Redesigning a minibinder against a bacterial restriction endonuclease subunit R

The target was restriction endonuclease subunit R from bacteria.

Target sequence: MAFGNFKSGEDVAAAYQISVAVDSFLQPIAFPVDERFESELAFALKNIAVRMSEASICEFLIAPVLKTVWKPYSESLLIWSHIPLGAKAPLVGTPDYFFTRRSPLGLIPNQPYVLVVEAKKDDFEAGWGQCLAAMLAAQNMNDHPTRTIYGCVSNGSLWQFGKLEGRSFTREIREYVLSDLPDLFAAWNYVFAQAKEQALAPAA

Starting binder sequence: DDFYDEAFRGLSRRETIRVAAVLLRRFARRARRRGNARTRRRLRDVRDILRRIFREQGIPFDEFEFLLEELAAA

Predicted complex (target, then binder):
């Protein structure tokens, strides 16, 4: 709920003295698109009202993409769906997804936190307000303030990326779309590779 | 291609325009950089799909494409 109090990424940046830039930082890494994944996704899009709610977008569009590309990283990274994040208000809430390093038990989230994903039906400005606030909360919970936190805001069709490095937030200038699955998977493969690198980086 | 059609299903007019711009720019860049018959054919196929989708939603495709090309040239 408190992440939802931020109405834009600019509001978060002003409140926490985060510099904001738009630049090209994604270096997509080819990742295969399985014919079965594509056919199952097409079936859902044709036969289900997948865009009726943020929950439907998460279930039918966002989660399948995340799980598919994340799977090769599952020995290093854990996905957490709709689990509370944050230690102290106002930087508390429940992002749609976030990722941490895999721990032996995997029963509760533990640092390092490395990636936050926020679903939004139509208000990407509010989505970045929530996502950047969650990314900052994640950064504050990590052992080092210099670990990079990646972020994504998506309505399942359009996908926007960013990263938080210290107090510098960079929005990726390229947007990605569900209709170009190879391109989207390659963007996610890069993001997961970077998130893994951040998760496994030694403490200083 | 059936997947492209399904991926646009249920989008608003504004979302359709935004998604189409991303898609067309990507395929146009691929065709320009690689410059072979395969990438040019893919671009034409995508353009044809988008033209049909825009027609179904009453969005003027030629105006959209002109504006997209103007922005890419800047």
């Amino acid at each position: 709920m408190a992440f939802g109090n931020f109405k834009s990424g600019e509001d978060v940046a002003a409140a926490y003295q985060i510099s904001v830039a738009v630049d090209s930082f994604l270096q997509p890494i080819a990742f295969p698109v399985d014919e079965r994944f594509e056919s199952e996704l097409a079936f859902a899009l044709k036969n289900i009202a997948v865009r009726m709610s943020e929950a439907s977008i998460c279930e039918f569009l966002i989660a399948p993409v995340l799980k598919t590309v994340w799977k090769p990283y599952s020995e290093s990274l854990l996905i957490w769906s709709h689990i509370p994040l944050g230690a102290k208000a106002p930087l508390v809430g429940t992002p749609d997804y976030f990722f941490t390093r895999r721990s032996p038990l995997g029963l509760i989230p533990n640092q390092p936190y490395v990636l936050v994903v926020e679903a939004k039906k139509d208000d990407f400005e509010a989505g970045w307000g929530q996502c950047l606030a969650a990314m900052l909360a994640a950064q504050n919970m990590n052992d080092h303030p210099t670990r990079t936190i990646y972020g994504c805001v998506s309505n399942g069709s359009l996908w926007q990326f960013g990263k938080l490095e210290g107090r510098s937030f960079t929005r990726e200038i390229r947007e990605y779309v569900l209709s170009d699955l190879p391109d989207l998977f390659a963007a996610w493969n890069y993001v997961f590779a970077q998130a893994k690198e951040q998760a496994l980086a030694p403490a200083a | 291609d059936d997947f492209y059609d399904e991926a646009f299903r249920g989008l608003s007019r504004r979302e359709t325009i935004r998604v189409a711009a991303v898609l067309l720019r990507r395929f146009a860049r691929r065709a320009r950089r690689r410059g072979n018959a395969r990438t040019r054919r893919r671009l034409r196929d995508v353009r044809d799909i988008l033209r049909r989708i825009f027609r179904e939603q009453g969005i003027p495709f030629d105006e959209f494409e002109f504006l997209l090309e103007e922005l890419a040239a800047a």

Every structure and binding outcome described here was predicted by computation rather than measured.

The first step was R18H, in the binder's second helix, where Arg18 lay against target Leu158 and formed a salt bridge with target Glu175. Compared with the starting design, predicted binding was stronger. His18 kept the Leu158 contact and hydrogen-bonded to Glu175, suggesting that a compact polar ring served this site better than a long, charged side chain. The variant became the parent sequence, the best design so far and the basis for further substitutions.

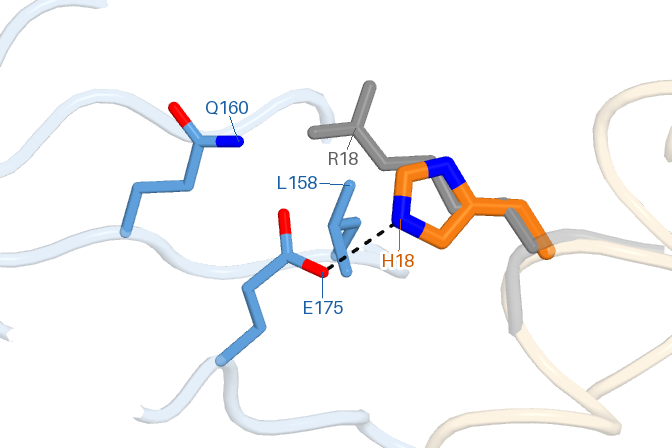
R18H beside target Leu158, Gln160 and Glu175, with the old side chain gray, the new one orange and target residues blue. Throughout, dashed lines are the polar contacts of just the one model drawn; a bond that most other predictions lack is treated as absent in the text.

The next step paired F3L with V22I. Phe3, in the binder's first helix, nestled among target Glu38, Leu41, Ala42, Leu178, Ser179 and Leu181, while Val22, in its second, touched target Glu175 and Val177. Introduced together, the substitutions were a predicted setback and were dropped. Ile22 kept valine's partners, but Leu3 made no lasting contact. That loss seemed the likelier cause, although neither substitution was tested alone.

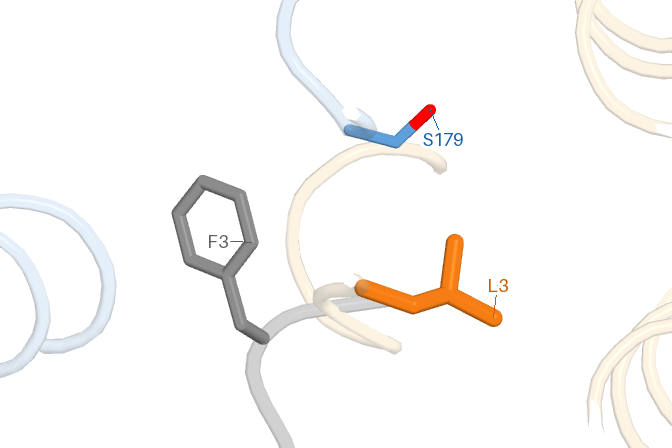
F3L near target Ser179, with the old binder superimposed on the new pose.

L11N changed a binder loop residue that rested against target Arg51. Adding it was predicted to weaken binding, so Leu11 stayed. Asn11 formed hydrogen bonds to target Arg51 and Ser157. Polar groups must give up water to make such bonds, and the gain may not have covered the loss of leucine's nonpolar packing.

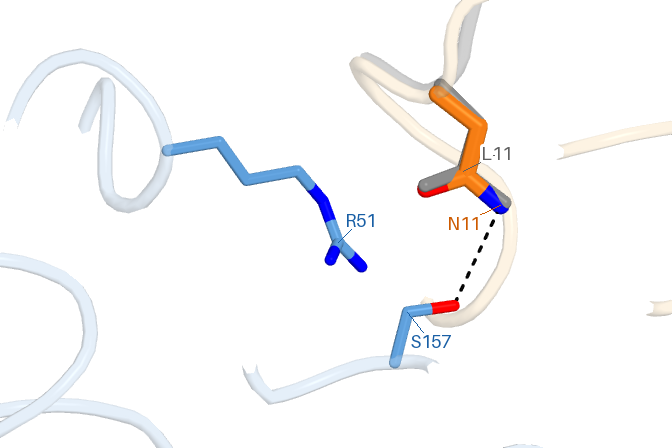
L11N with target Arg51 and Ser157.

F3M replaced the binder's aromatic ring in the largely nonpolar patch around target Leu41, Leu178 and Leu181. For this variant, predicted affinity fell sharply relative to the parent sequence, which was retained. Met3 reached only Leu41, and binder Glu6 lost contact with target Ala42. A flexible hydrophobic chain apparently could not fill the space as a broad, rigid ring did.

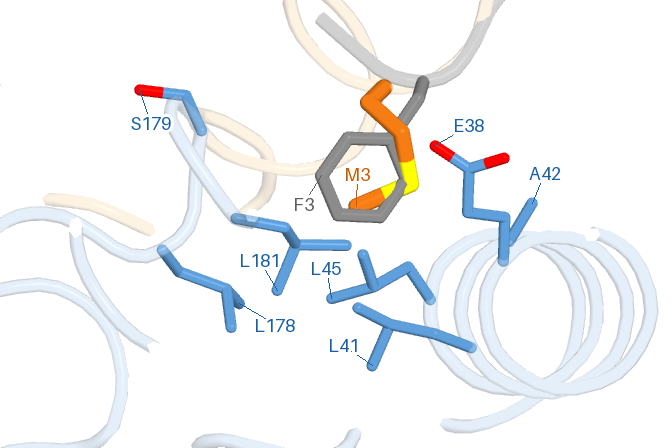
F3M among target Glu38, Leu41, Ala42, Leu178 and Leu181.

E6A and D45R came next. Binder Glu6, in the first helix, touched target Ala42, Leu45 and Lys46, whereas binder Asp45, in the third, had no consistent partner on the target. Against the parent sequence, modelled binding was stronger, and both were carried forward. Ala6 kept the same neighbours, Arg45 also made no steady contact, and binder Arg9 gained hydrogen bonds to the backbone of target Leu45 and Lys46. Small, helix-favoring alanine may have let the first helix settle better, but the two substitutions' effects could not be separated.

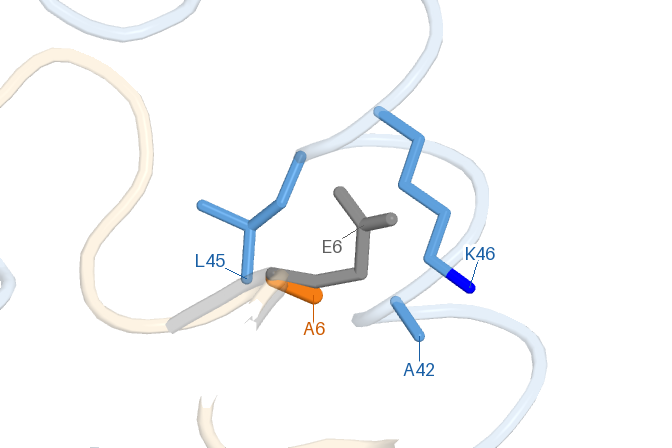
E6A facing target Ala42, Leu45 and Lys46.

R9L then altered the binder loop arginine that made those new hydrogen bonds and also leaned on target Lys46. In this binder, it was a neutral change for predicted binding and was not adopted. Leu9 lost those bonds but preserved the Lys46 packing and a hydrogen bond from its own backbone to target Arg51. The arginine side chain's bonds therefore seemed dispensable.

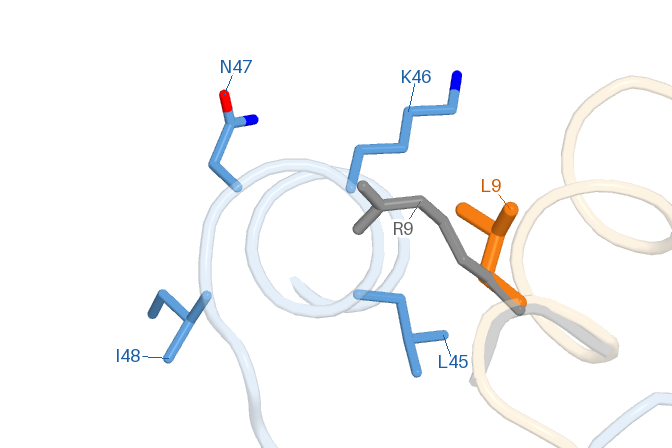
R9L alongside target Leu45, Lys46, Asn47 and Ile48.

V19I enlarged a residue of the binder's second helix that touched target Val177. Adding it made essentially no difference to computed binding, and Val19 stayed. Ile19 reached target Ser157 and Leu158 as well as Val177, but the wider contact brought no evident benefit.

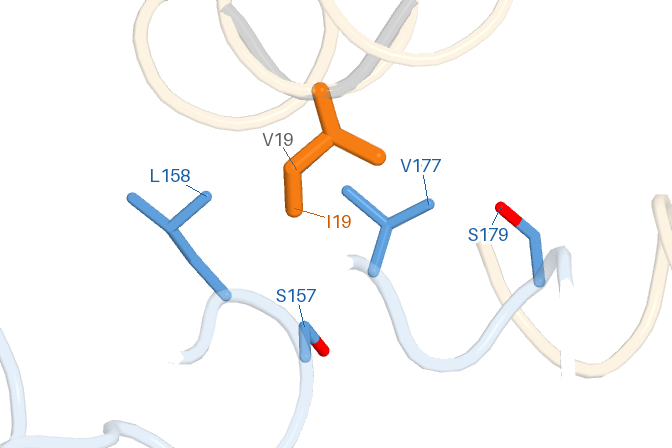
V19I near target Ser157, Leu158, Val177 and Ser179.

F3A and R26A shortened two binder side chains. Phe3 occupied the nonpolar patch, while Arg26, in the second helix, formed a salt bridge with target Asp183 and lay against the like-charged target Arg174. For the double variant, predicted affinity dropped steeply, and it was discarded. Ala3 had no stable contact, Ala26 only grazed target Asp180, and binder Ala6 lost target Ala42. Removing the ring fitted the earlier losses at position 3, though the missing salt bridge may also have mattered.

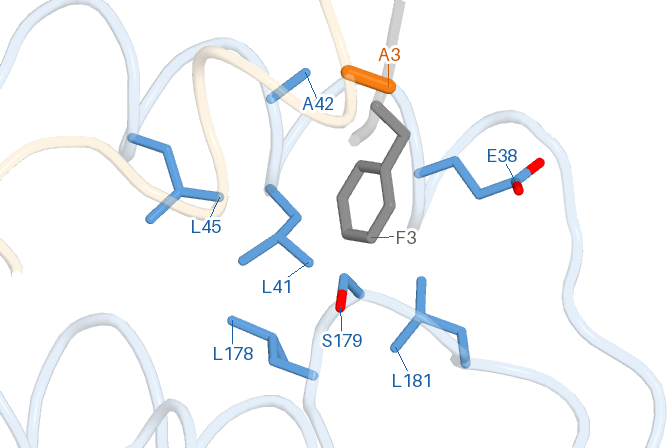
F3A with target Glu38, Leu41, Ala42, Leu178 and Leu181.

The following step combined H18R with L23F in the binder's second helix. His18 contacted target Leu158 and Glu175, and Leu23 lay against target Val177 and Asp180. Compared with the parent sequence, predicted binding was far weaker, so neither was kept. Arg18 regained its salt bridge and Phe23 added target Ser179, but binder Tyr4 lost Ser179 and binder Arg9 lost its bond to target Leu45. Undoing the first step probably cost something, and the bulkier ring may have crowded the first helix.

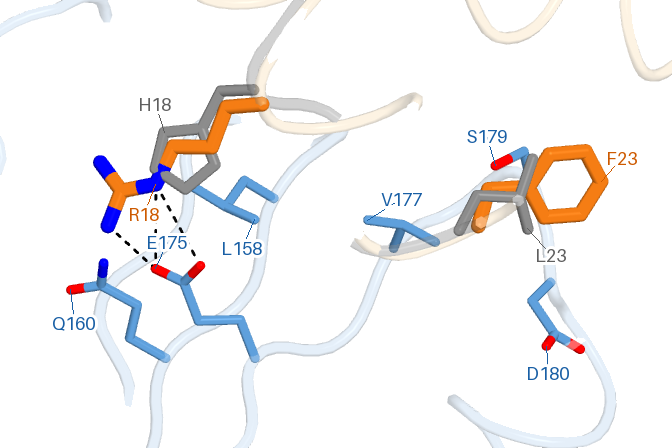
L23F and H18R with target Leu158, Glu175, Val177, Ser179 and Asp180.

A6P and A7M changed neighbours in the binder's first helix. Ala6 touched target Ala42, Leu45 and Lys46, while Ala7 touched target Ser179 and bonded through its backbone to target Arg51. Introduced together, they were a major predicted setback and were rejected. Pro6 retained only Leu45. Met7 extended to target Leu41, Leu45 and Leu178, and binder Phe3 lost Leu178. Proline may have distorted the helix, methionine may have competed for the ring's space, or both.

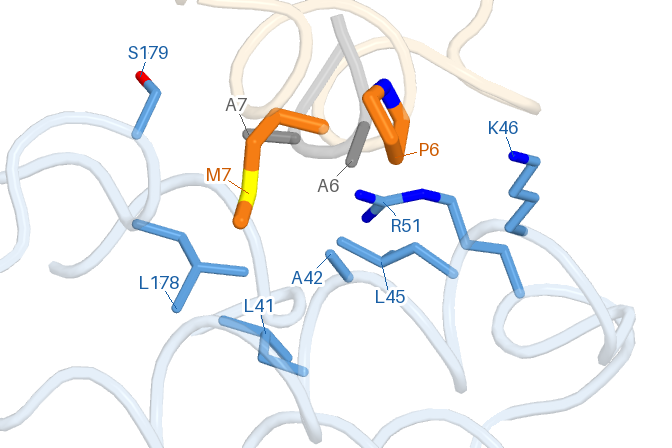
A7M and A6P with target Leu41, Ala42, Leu45, Arg51 and Leu178.

E15L replaced a glutamate in the binder's second helix that hydrogen-bonded to target Asn155 but sat near the like-charged target Asp122. Adding it was expected to loosen binding, and Glu15 remained. Leu15 packed against Asp122, and several contacts shifted elsewhere. Relieving the repulsion apparently did not make up for losing the hydrogen bond and placing a nonpolar group beside a charge.

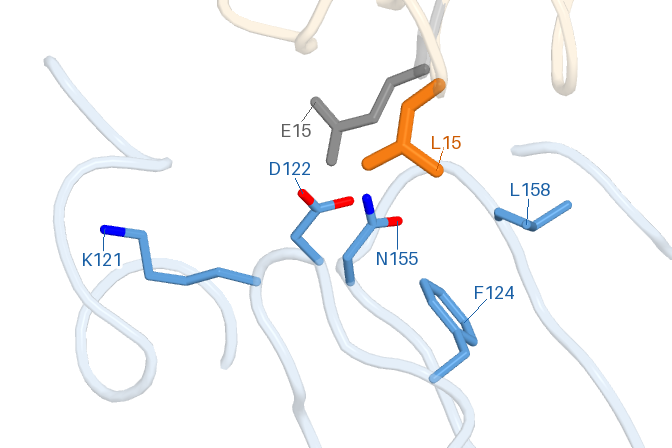
E15L near target Lys121, Asp122 and Asn155.

A7E put a charged side chain where the binder's small Ala7 met target Ser179. For this variant, computed affinity fell far below that of the parent sequence, which stood. Glu7 hydrogen-bonded to target Ser157 and Ser179 and touched target Leu178, but the backbone bond to target Arg51 disappeared. Binder Phe3 and Ala6 also lost target Glu38 and Ala42, respectively. As was possible with methionine, a larger residue here probably disturbed the seating of the helix.

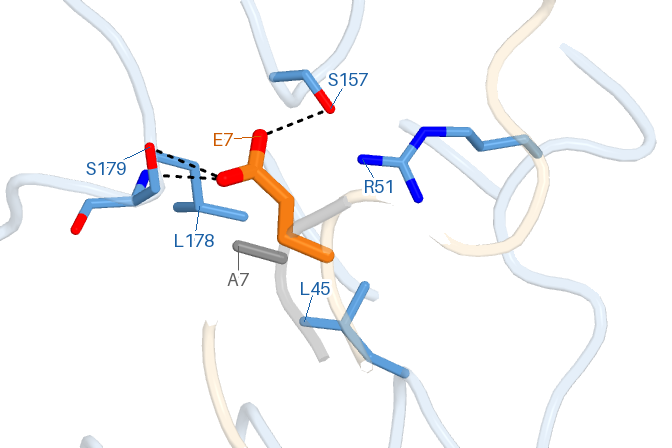
A7E with target Arg51, Ser157, Leu178 and Ser179.

R9L was next combined with L11A in the binder loop, where Arg9 engaged target Leu45, Lys46 and Arg51, and Leu11 rested on Arg51. Against the parent sequence, modelled binding was weaker, and the pair was set aside. Leu9 behaved as before, while Ala11 hardly reached Arg51. Binder Glu15 gained a salt bridge to Arg51 and a hydrogen bond to target Ser157. Because R9L alone had been neutral, the loss pointed to L11A and, as with asparagine, to the value of leucine's packing.

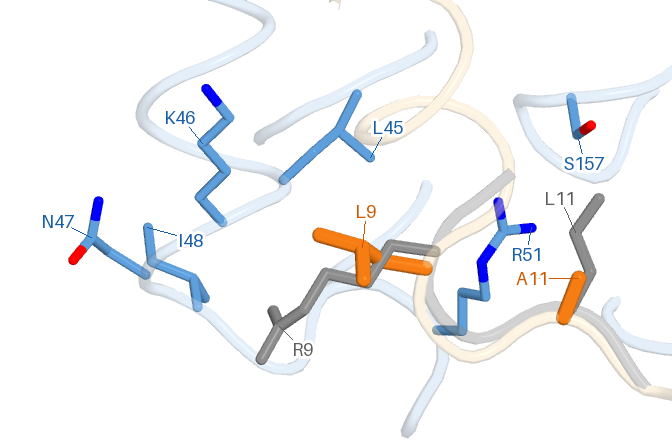
R9L and L11A with target Leu45, Lys46, Arg51 and Ser157.

Y4M exchanged a tyrosine in the binder's first helix that lay against target Ser179. Introduced into this binder, it was a predicted improvement and joined the parent sequence. Met4 only brushed Ser179, so its own contacts did not explain the gain. Binder Ala7, Leu23 and Phe27 picked up target Leu178, Ser179 and Asp180, respectively, while binder Phe3 lost Ser179 and binder Arg9 lost its bond to target Lys46. Removing the ring may have let both helices settle more favorably.

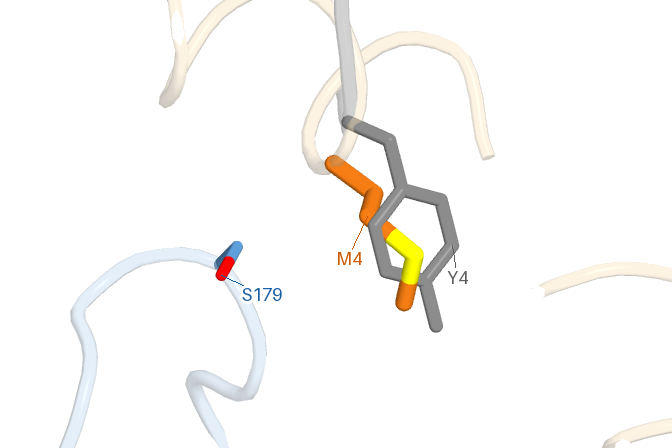
Y4M beside target Ser179.

R9L was tried again in the new parent sequence, where binder Arg9 simply leaned on target Lys46. Adding it left predicted binding about the same, and Arg9 stayed. Leu9 touched target Leu45 and Lys46 and bonded through its backbone to target Arg51. Binder Ala6 and Leu23 lost target Lys46 and Val177, respectively, perhaps offsetting those gains.

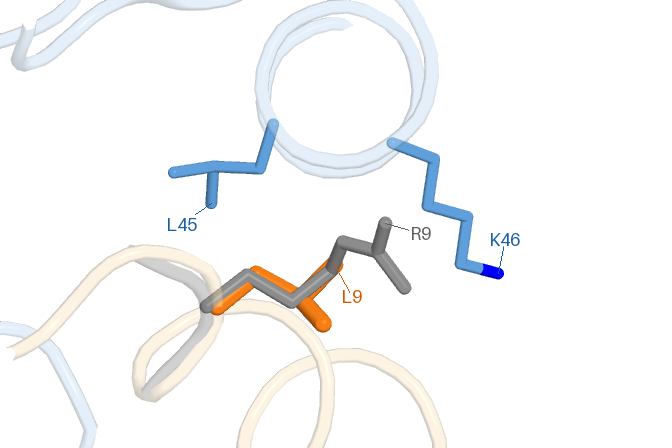
R9L with target Leu45 and Lys46.

The best design carried Y4M, E6A, R18H and D45R. It was predicted to bind far better than the starting design, with a confidently modelled interface.

Final binder sequence: DDFMDAAFRGLSRRETIHVAAVLLRRFARRARRRGNARTRRRLRRVRDILRRIFREQGIPFDEFEFLLEELAAA

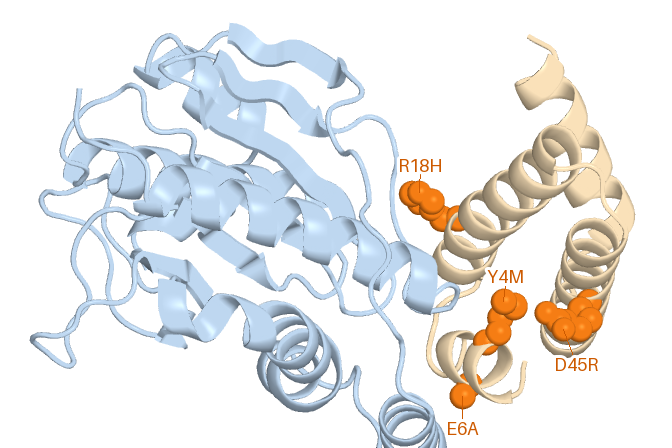
The final complex, with the target pale blue, the binder pale orange and side chains that differ from the start as orange spheres.

Overall, the predictions favored phenylalanine at binder position 3, filling the patch around target Leu41, Leu178 and Leu181, with small alanines at positions 6 and 7. They preferred methionine to tyrosine at 4, leucine at 11 against target Arg51, glutamate to leucine at 15, and histidine to arginine at 18 beside target Glu175. In the final model, binder Val19, Val22 and Leu23 covered target Val177, and binder Arg26 and Arg30 met the acidic patch of target Asp180 and Asp183, although those salt bridges were never tested alone. Leucine at binder position 9 and isoleucine at 19 were tolerated. The predictions argued against replacing binder Phe3 or Leu11 or enlarging Ala7 and, less certainly because they came in pairs, against proline at 6 and phenylalanine at 23. Extra hydrogen bonds brought no predicted benefit when they came at the expense of existing packing.